Substitutions in an antibody Fv against a Dethiosulfovibrio DUF2922 protein

The target was a DUF2922 domain-containing protein from Dethiosulfovibrio, or possibly one domain of it: MKTVKMTFGRSDGTKKSISLKHAKETLTETEVRTAMQSVIDNGAVLPAVTTIVEAELIDRTVEEIITQ

The starting Fv, numbered sequentially along each chain, was: VH: QVQLQESGPGLVKPSETLSLTCTVSGGSITNFVDFWGWIRQPPGKGLEWIGSIYYSGTTYYNPSLKSRVTISVDTSKNQFSLKMNSMTAADTAVYYCARLVLLFEDSDEGFYSYMFAYWGQGTLVTVSS VL: QSALTQPPSVSGAPGQRVAISCTGSSANIGAGYSVHWYQQLPRTAPKLLIYGGSERASGVPDRFSGSQSGTSASLVITGLQPEDEADYFCQSQDSNSRSEVFGTGTKVTVL

The predicted pose of the binder on its target:
């Protein structure tokens, strides 16, 4: 399971992150910046965000150490 | 600025398959925060969502239409398409393609929803013998 | 079928206030999904008007406002203008089928 975590800045200096689950591909910096800019341009996060801060691709794996 | 344009036949015979294509310009269909959708509107009536597609091929369909609808994407042409089998006169409508834009509200417990932010001009499809 | 319920029509004189209700259920609006509103001028495609319950889309005059509470939403037009004569649709998401759900539509007539 992969998750893209995108962190935005607001005009008041606070930050907001949104995460989208089930990302299955590697993502280039250009693809991520394009998507994050579209989030800003469309007003897609409320309250409004104005800047791109960072993004992470998170790959989580679980190994069960104790089972029944 | 993203623009969408529907293309395909304006006339379909009863029982035949409708095939429509939406061409996206001014932006990439592979934007991973968006979905791409088909909506129809019978003359003088309301809007009905047909289905939506993510650029990887993941689809969601209106349950009432799912058995006869297929939506597909061609990333190399920046296009997505609708096929609808077994057309009847009740399927006569204006068909729209649209870009569904993500919305996340900080005050809610992380609900993601999509809004139909950009629409094509629409294309009238008449089902007639 | 699971359309959101809207009145078929509302009317008002120029300058008046009109309100359009949008009634859903616990599976859509009541589950916390935001309501979006679209204006469809005659012979045109719908255009996003209000999103996230109350946010105006770019270029939308402040005489348009939206709200939602419980299983319902409302679009209010104050200072009604002749160019506001159009069809208005609400839209939300249904948790049961991950379906997008439109309202039945309301025709606004300016007298």

All structures and effects on binding here were a prediction model's presumably reasonable guesses, and none was measured.

With heavy-chain aspartate 106 changed to glutamate, the target was predicted to be engaged about as well as by the starting design, which stayed the reference. The aspartate had formed salt bridges with target Arg10 and Lys16 and paired its backbone with that of Leu46. Glutamate kept the Arg10 bridge and the packing against Pro47, but traded the other bonds for a backbone hydrogen bond to Lys16, apparently an even exchange.

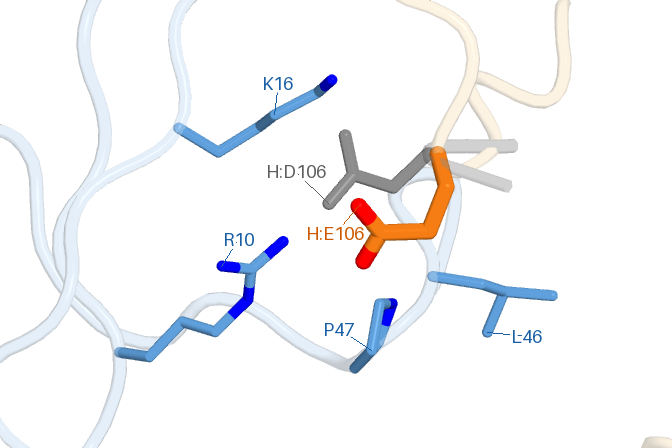
Heavy-chain aspartate 106 (gray) to glutamate (orange), with target Arg10, Lys16, Leu46 and Pro47 in blue. In every panel, a dashed line is a polar contact in that particular model; the text counts only contacts that most of the models share.

For heavy-chain leucine 103 to glycine together with heavy-chain tyrosine 112 to proline, predicted binding was lower. Within CDR-H3, the leucine had rested on target Ala44 and Leu46, while the tyrosine had lain against Leu20 and hydrogen-bonded to the Ser19 backbone. The variant could not be placed reliably. Glycine may have cost packing and loosened the loop, but the step did not separate the two substitutions.

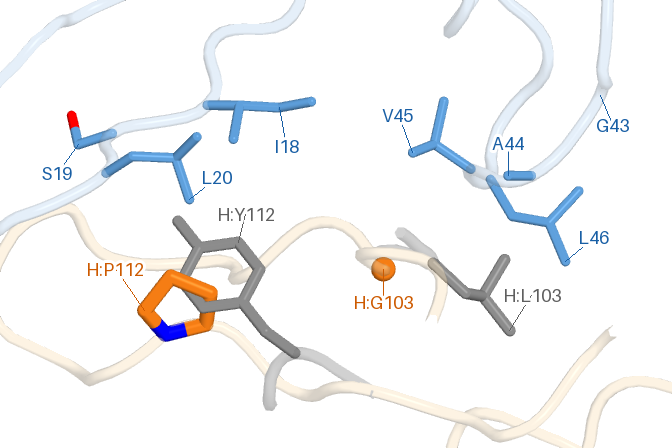
Heavy-chain leucine 103 to glycine and tyrosine 112 to proline, with target Ser19, Leu20, Ala44 and Leu46.

Heavy-chain phenylalanine 32 was next changed to tryptophan, and modelled binding was severely impaired. This CDR-H1 ring had sat in a hydrophobic patch formed by target Val4, Met6, Leu20, Leu27, Val32 and Ala35. No dependable arrangement emerged for the variant; the larger indole probably did not fit there.

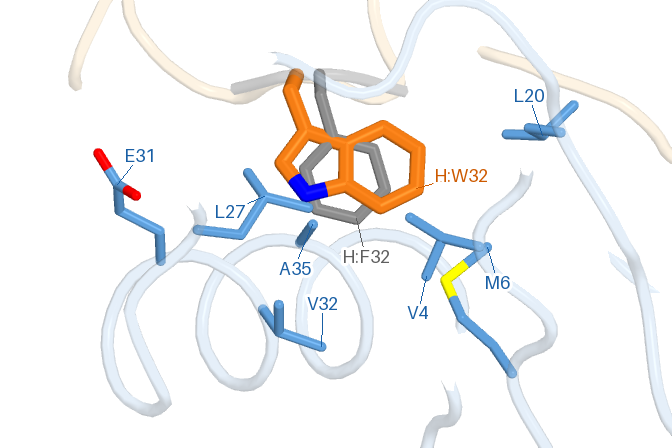
Heavy-chain phenylalanine 32 to tryptophan, with target Val4, Met6, Leu20, Leu27, Val32 and Ala35.

With light-chain tyrosine 51 changed to tryptophan, computed engagement was worse than for the reference. This framework tyrosine had hydrogen-bonded to the backbone of target Gly43 and leaned on Leu46. The new geometry was uncertain, but tryptophan has no hydroxyl and may have been unable to reproduce that bond.

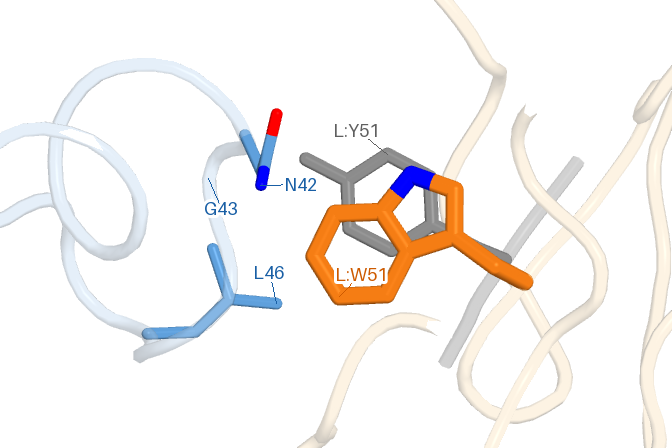
Light-chain tyrosine 51 to tryptophan, with target Asn42, Gly43 and Leu46.

For heavy-chain phenylalanine 104 to methionine, expected binding was lower. The phenylalanine had packed against target Lys16, Ile18 and Val45, while its main chain paired with those of Ala44 and Leu46. The model left the variant's position in doubt. A flexible methionine presumably supported this part of CDR-H3 less well than a broad, rigid ring.

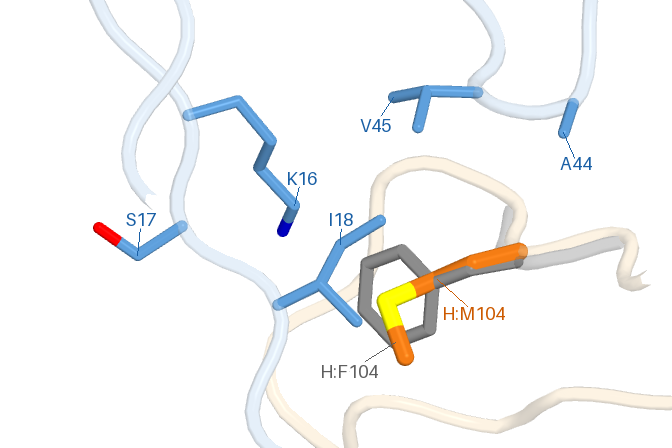
Heavy-chain phenylalanine 104 to methionine, with target Lys16, Ile18, Ala44 and Val45.

The next step changed heavy-chain phenylalanine 32 to tyrosine, and a large loss of predicted binding followed. The complex was too uncertain to read new contacts from. The only addition was a hydroxyl, likely costly to bury among target Val4, Met6, Leu27 and Val32. Together with the tryptophan result, this suggested a site with little tolerance for extra bulk or polarity.

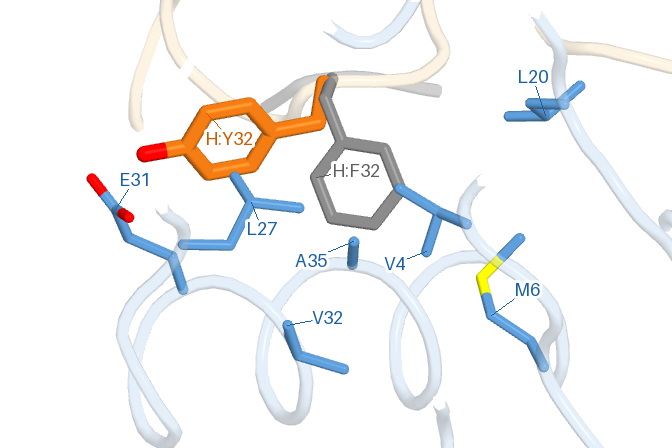
Heavy-chain phenylalanine 32 to tyrosine, laid onto the earlier design's pose, with target Val4, Met6, Leu27 and Val32.

With light-chain glycine 52 changed to aspartate, the target was predicted to be engaged far less well than by the reference. The glycine, in CDR-L2, had only grazed target Leu46, and the variant found no convincing placement. A charged side chain beside that leucine may have crowded it, or the loop may have needed glycine's backbone freedom.

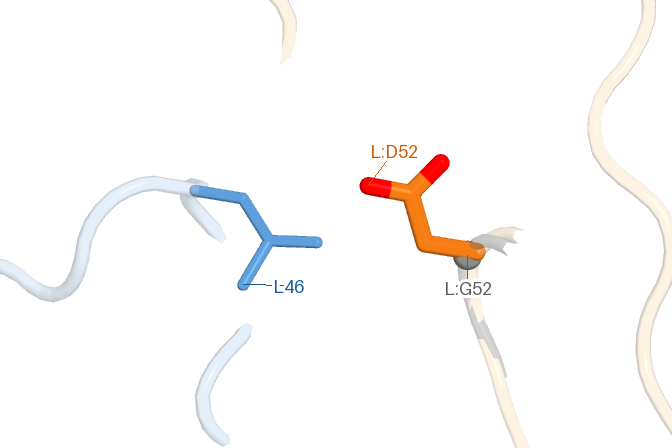
Light-chain glycine 52 to aspartate, laid onto the earlier design's pose, with target Leu46.

For heavy-chain tyrosine 112 to proline combined with light-chain glutamine 93 to lysine, computed binding was much higher, and this design became the reference. The contacts did not explain the gain. Proline gave up the tyrosine's interactions with target Ser19 and Leu20 and made no lasting ones, while position 93, in CDR-L3, had no consistent contact before or after. An indirect effect on loop shape was possible, though neither substitution could be credited alone. Since the same proline had been present in the second step, suspicion for that earlier loss shifted toward the glycine at heavy-chain position 103.

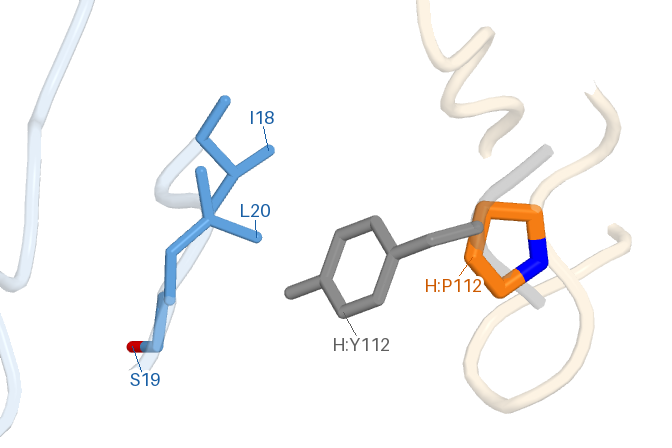
Heavy-chain tyrosine 112 to proline, with target Ile18, Ser19 and Leu20.

On that background, heavy-chain valine 33 was changed to isoleucine, which impaired modelled binding. The valine, in CDR-H1, had fitted against target Met6, Leu20, Ala35 and Val39. Isoleucine kept only the helix residues Ala35 and Val39. Although larger, it lost touch with the strands, as though its extra carbon kept it from seating fully.

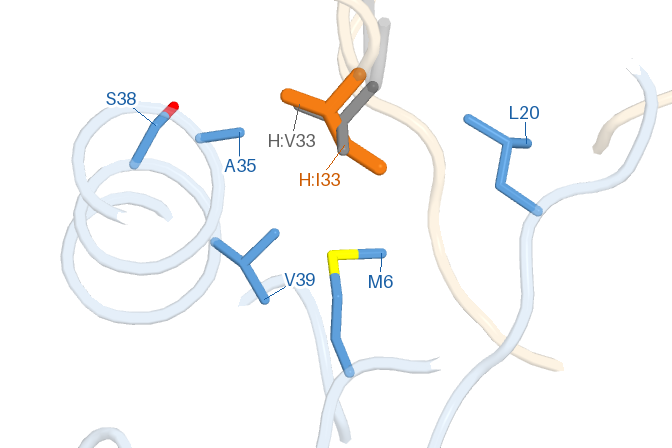
Heavy-chain valine 33 to isoleucine, with target Met6, Leu20, Ala35 and Val39.

With heavy-chain glutamate 105 changed to proline, predicted engagement was better, and the substitution was carried into the reference. The glutamate had lain against target Leu46, whereas proline only brushed Lys16 and Leu46. Light-chain Tyr51 also lost its packing on that leucine, so added contact did not account for the result. Proline may instead have stiffened CDR-H3 between heavy-chain Phe104 and Asp106, both of which bonded to the target's backbone, or helped by removing a charge from beside a hydrophobic residue.

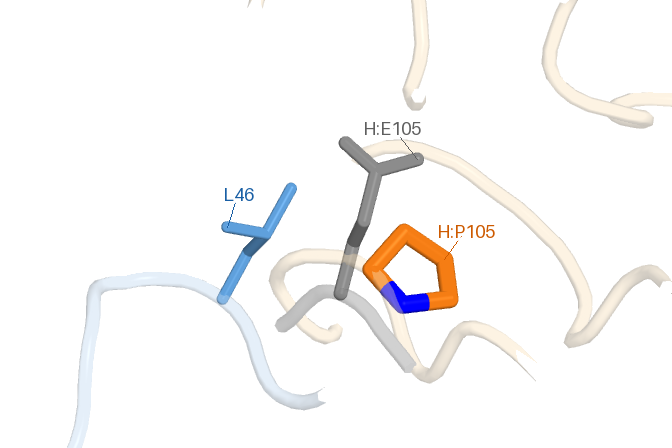
Heavy-chain glutamate 105 to proline, with target Leu46.

For heavy-chain phenylalanine 111 to tyrosine together with heavy-chain methionine 115 to tryptophan, expected binding was much lower. Position 111 made no persistent target contact in either form. The methionine had skimmed target Asn42 and Ala44; tryptophan pressed on Gly43 and Ala44, and heavy-chain Val101 also reached Ala44. However, heavy-chain Phe104 and Asp106 lost their backbone bonds to target Leu46, and light-chain Tyr51 lost its bond to Gly43. The indole may have wedged these apart, though it was not tested alone.

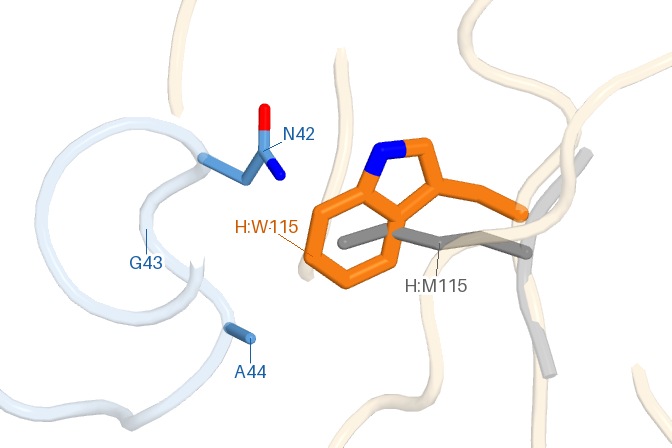
Heavy-chain methionine 115 to tryptophan, with target Asn42, Gly43 and Ala44.

Heavy-chain valine 33 was then changed to threonine, and computed binding weakened. Threonine held on to target Leu20 and Val39 but lost Met6 and Ala35, and a new hydrogen bond from heavy-chain Arg99 to target Ser38 evidently did not compensate. Threonine is shaped like valine but polar, so with isoleucine also disfavored, both size and hydrophobicity seemed to matter.

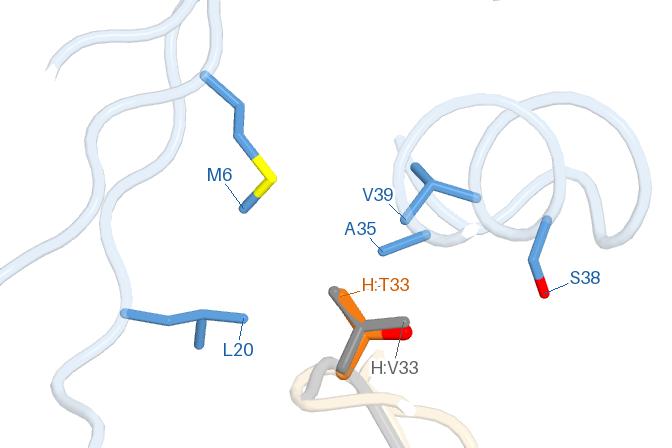
Heavy-chain valine 33 to threonine, with target Met6, Leu20, Ala35, Ser38 and Val39.

With heavy-chain methionine 115 changed to histidine, modelled engagement was far worse than for the reference. The methionine's faint contact with target Asn42 and Ala44 disappeared, which seemed too little to explain so large a drop. A pliable, nonpolar chain may have supported CDR-H3 in a way that neither ring tried here could.

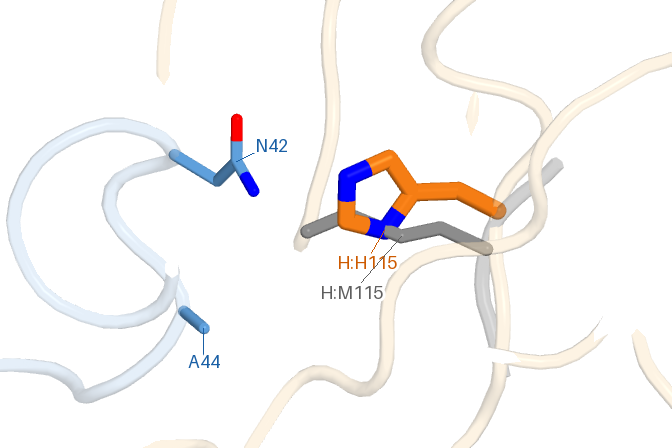
Heavy-chain methionine 115 to histidine, with target Asn42 and Ala44.

For heavy-chain proline 105 to aspartate, predicted binding was much lower. Where proline had made only glancing contact, aspartate formed a salt bridge with target Lys16 and hydrogen bonds to the Ser17 backbone. But the Fv shifted: heavy-chain Leu103 left target Ala44 and Leu46, and heavy-chain Val101 moved from Asn42 onto Ala44, Val45 and Leu46. The new polar bonds apparently did not repay the loss of proline's restraint and of the loop's earlier seating.

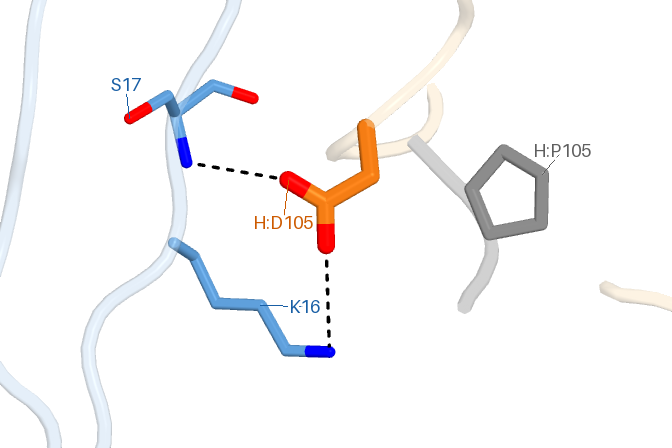
Heavy-chain proline 105 to aspartate, with the old binder laid onto the new pose beside target Lys16 and Ser17.

Heavy-chain serine 107 and light-chain tyrosine 51 were both changed to aspartate, and expected binding was badly impaired. The serine had scarcely reached target Lys16, while the tyrosine had packed against Gly43 and bonded to its backbone. The variant's placement could not be trusted. A short carboxylate was probably a poor stand-in for that tyrosine, but either substitution could have contributed.

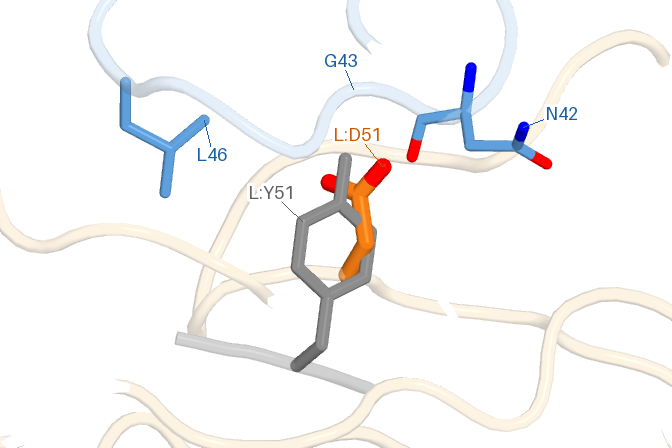
Light-chain tyrosine 51 to aspartate, with target Asn42, Gly43 and Leu46.

The best design overall carried heavy-chain tyrosine 112 to proline, light-chain glutamine 93 to lysine and heavy-chain glutamate 105 to proline. It was predicted to bind far better than the start, through a confidently modelled interface, and its sequence was: VH: QVQLQESGPGLVKPSETLSLTCTVSGGSITNFVDFWGWIRQPPGKGLEWIGSIYYSGTTYYNPSLKSRVTISVDTSKNQFSLKMNSMTAADTAVYYCARLVLLFPDSDEGFPSYMFAYWGQGTLVTVSS VL: QSALTQPPSVSGAPGQRVAISCTGSSANIGAGYSVHWYQQLPRTAPKLLIYGGSERASGVPDRFSGSQSGTSASLVITGLQPEDEADYFCQSKDSNSRSEVFGTGTKVTVL

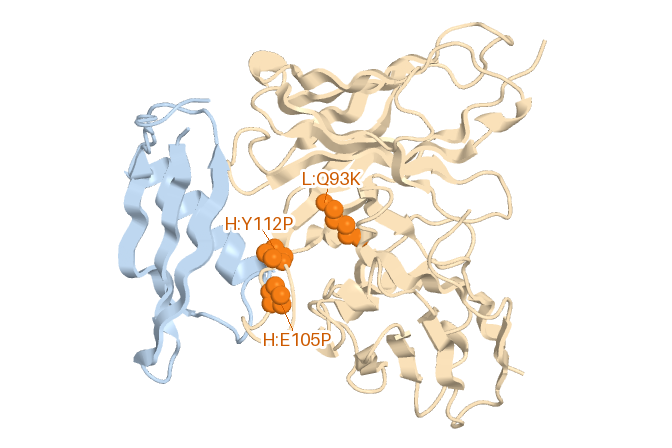
The whole final complex, with the target pale blue, the binder pale orange and the side chains that differ from the start as orange spheres.

The predictions favored a binder with two main anchors. In CDR-H1, heavy-chain Phe32 and Val33 filled the hydrophobic surface between the target's helix and strands, with heavy-chain Asn31 bonding to target Ser38 alongside. That surface preferred a plain phenyl ring at 32 and a small, branched, nonpolar side chain at 33. In CDR-H3, heavy-chain Leu103 covered target Ala44 and Leu46, an aromatic heavy-chain Phe104 lay on Ile18, Leu20 and Val45, and the backbone at positions 104 and 106 paired with the target's Ala44 to Leu46 segment. Either acidic residue served at 106 in the starting design, although its salt bridges were absent from the final model.

Around these anchors, the predictions favored proline at heavy-chain 105, methionine at heavy-chain 115, tyrosine at light-chain 51 to reach target Gly43, glycine at light-chain 52, and heavy-chain Pro112 with light-chain Lys93 as a pair. They argued against added bulk or polarity in the hydrophobic patch, against crowding the target's Gly43 to Leu46 loop, and against new contacts gained at the cost of the backbone pairing or the seating of CDR-H3.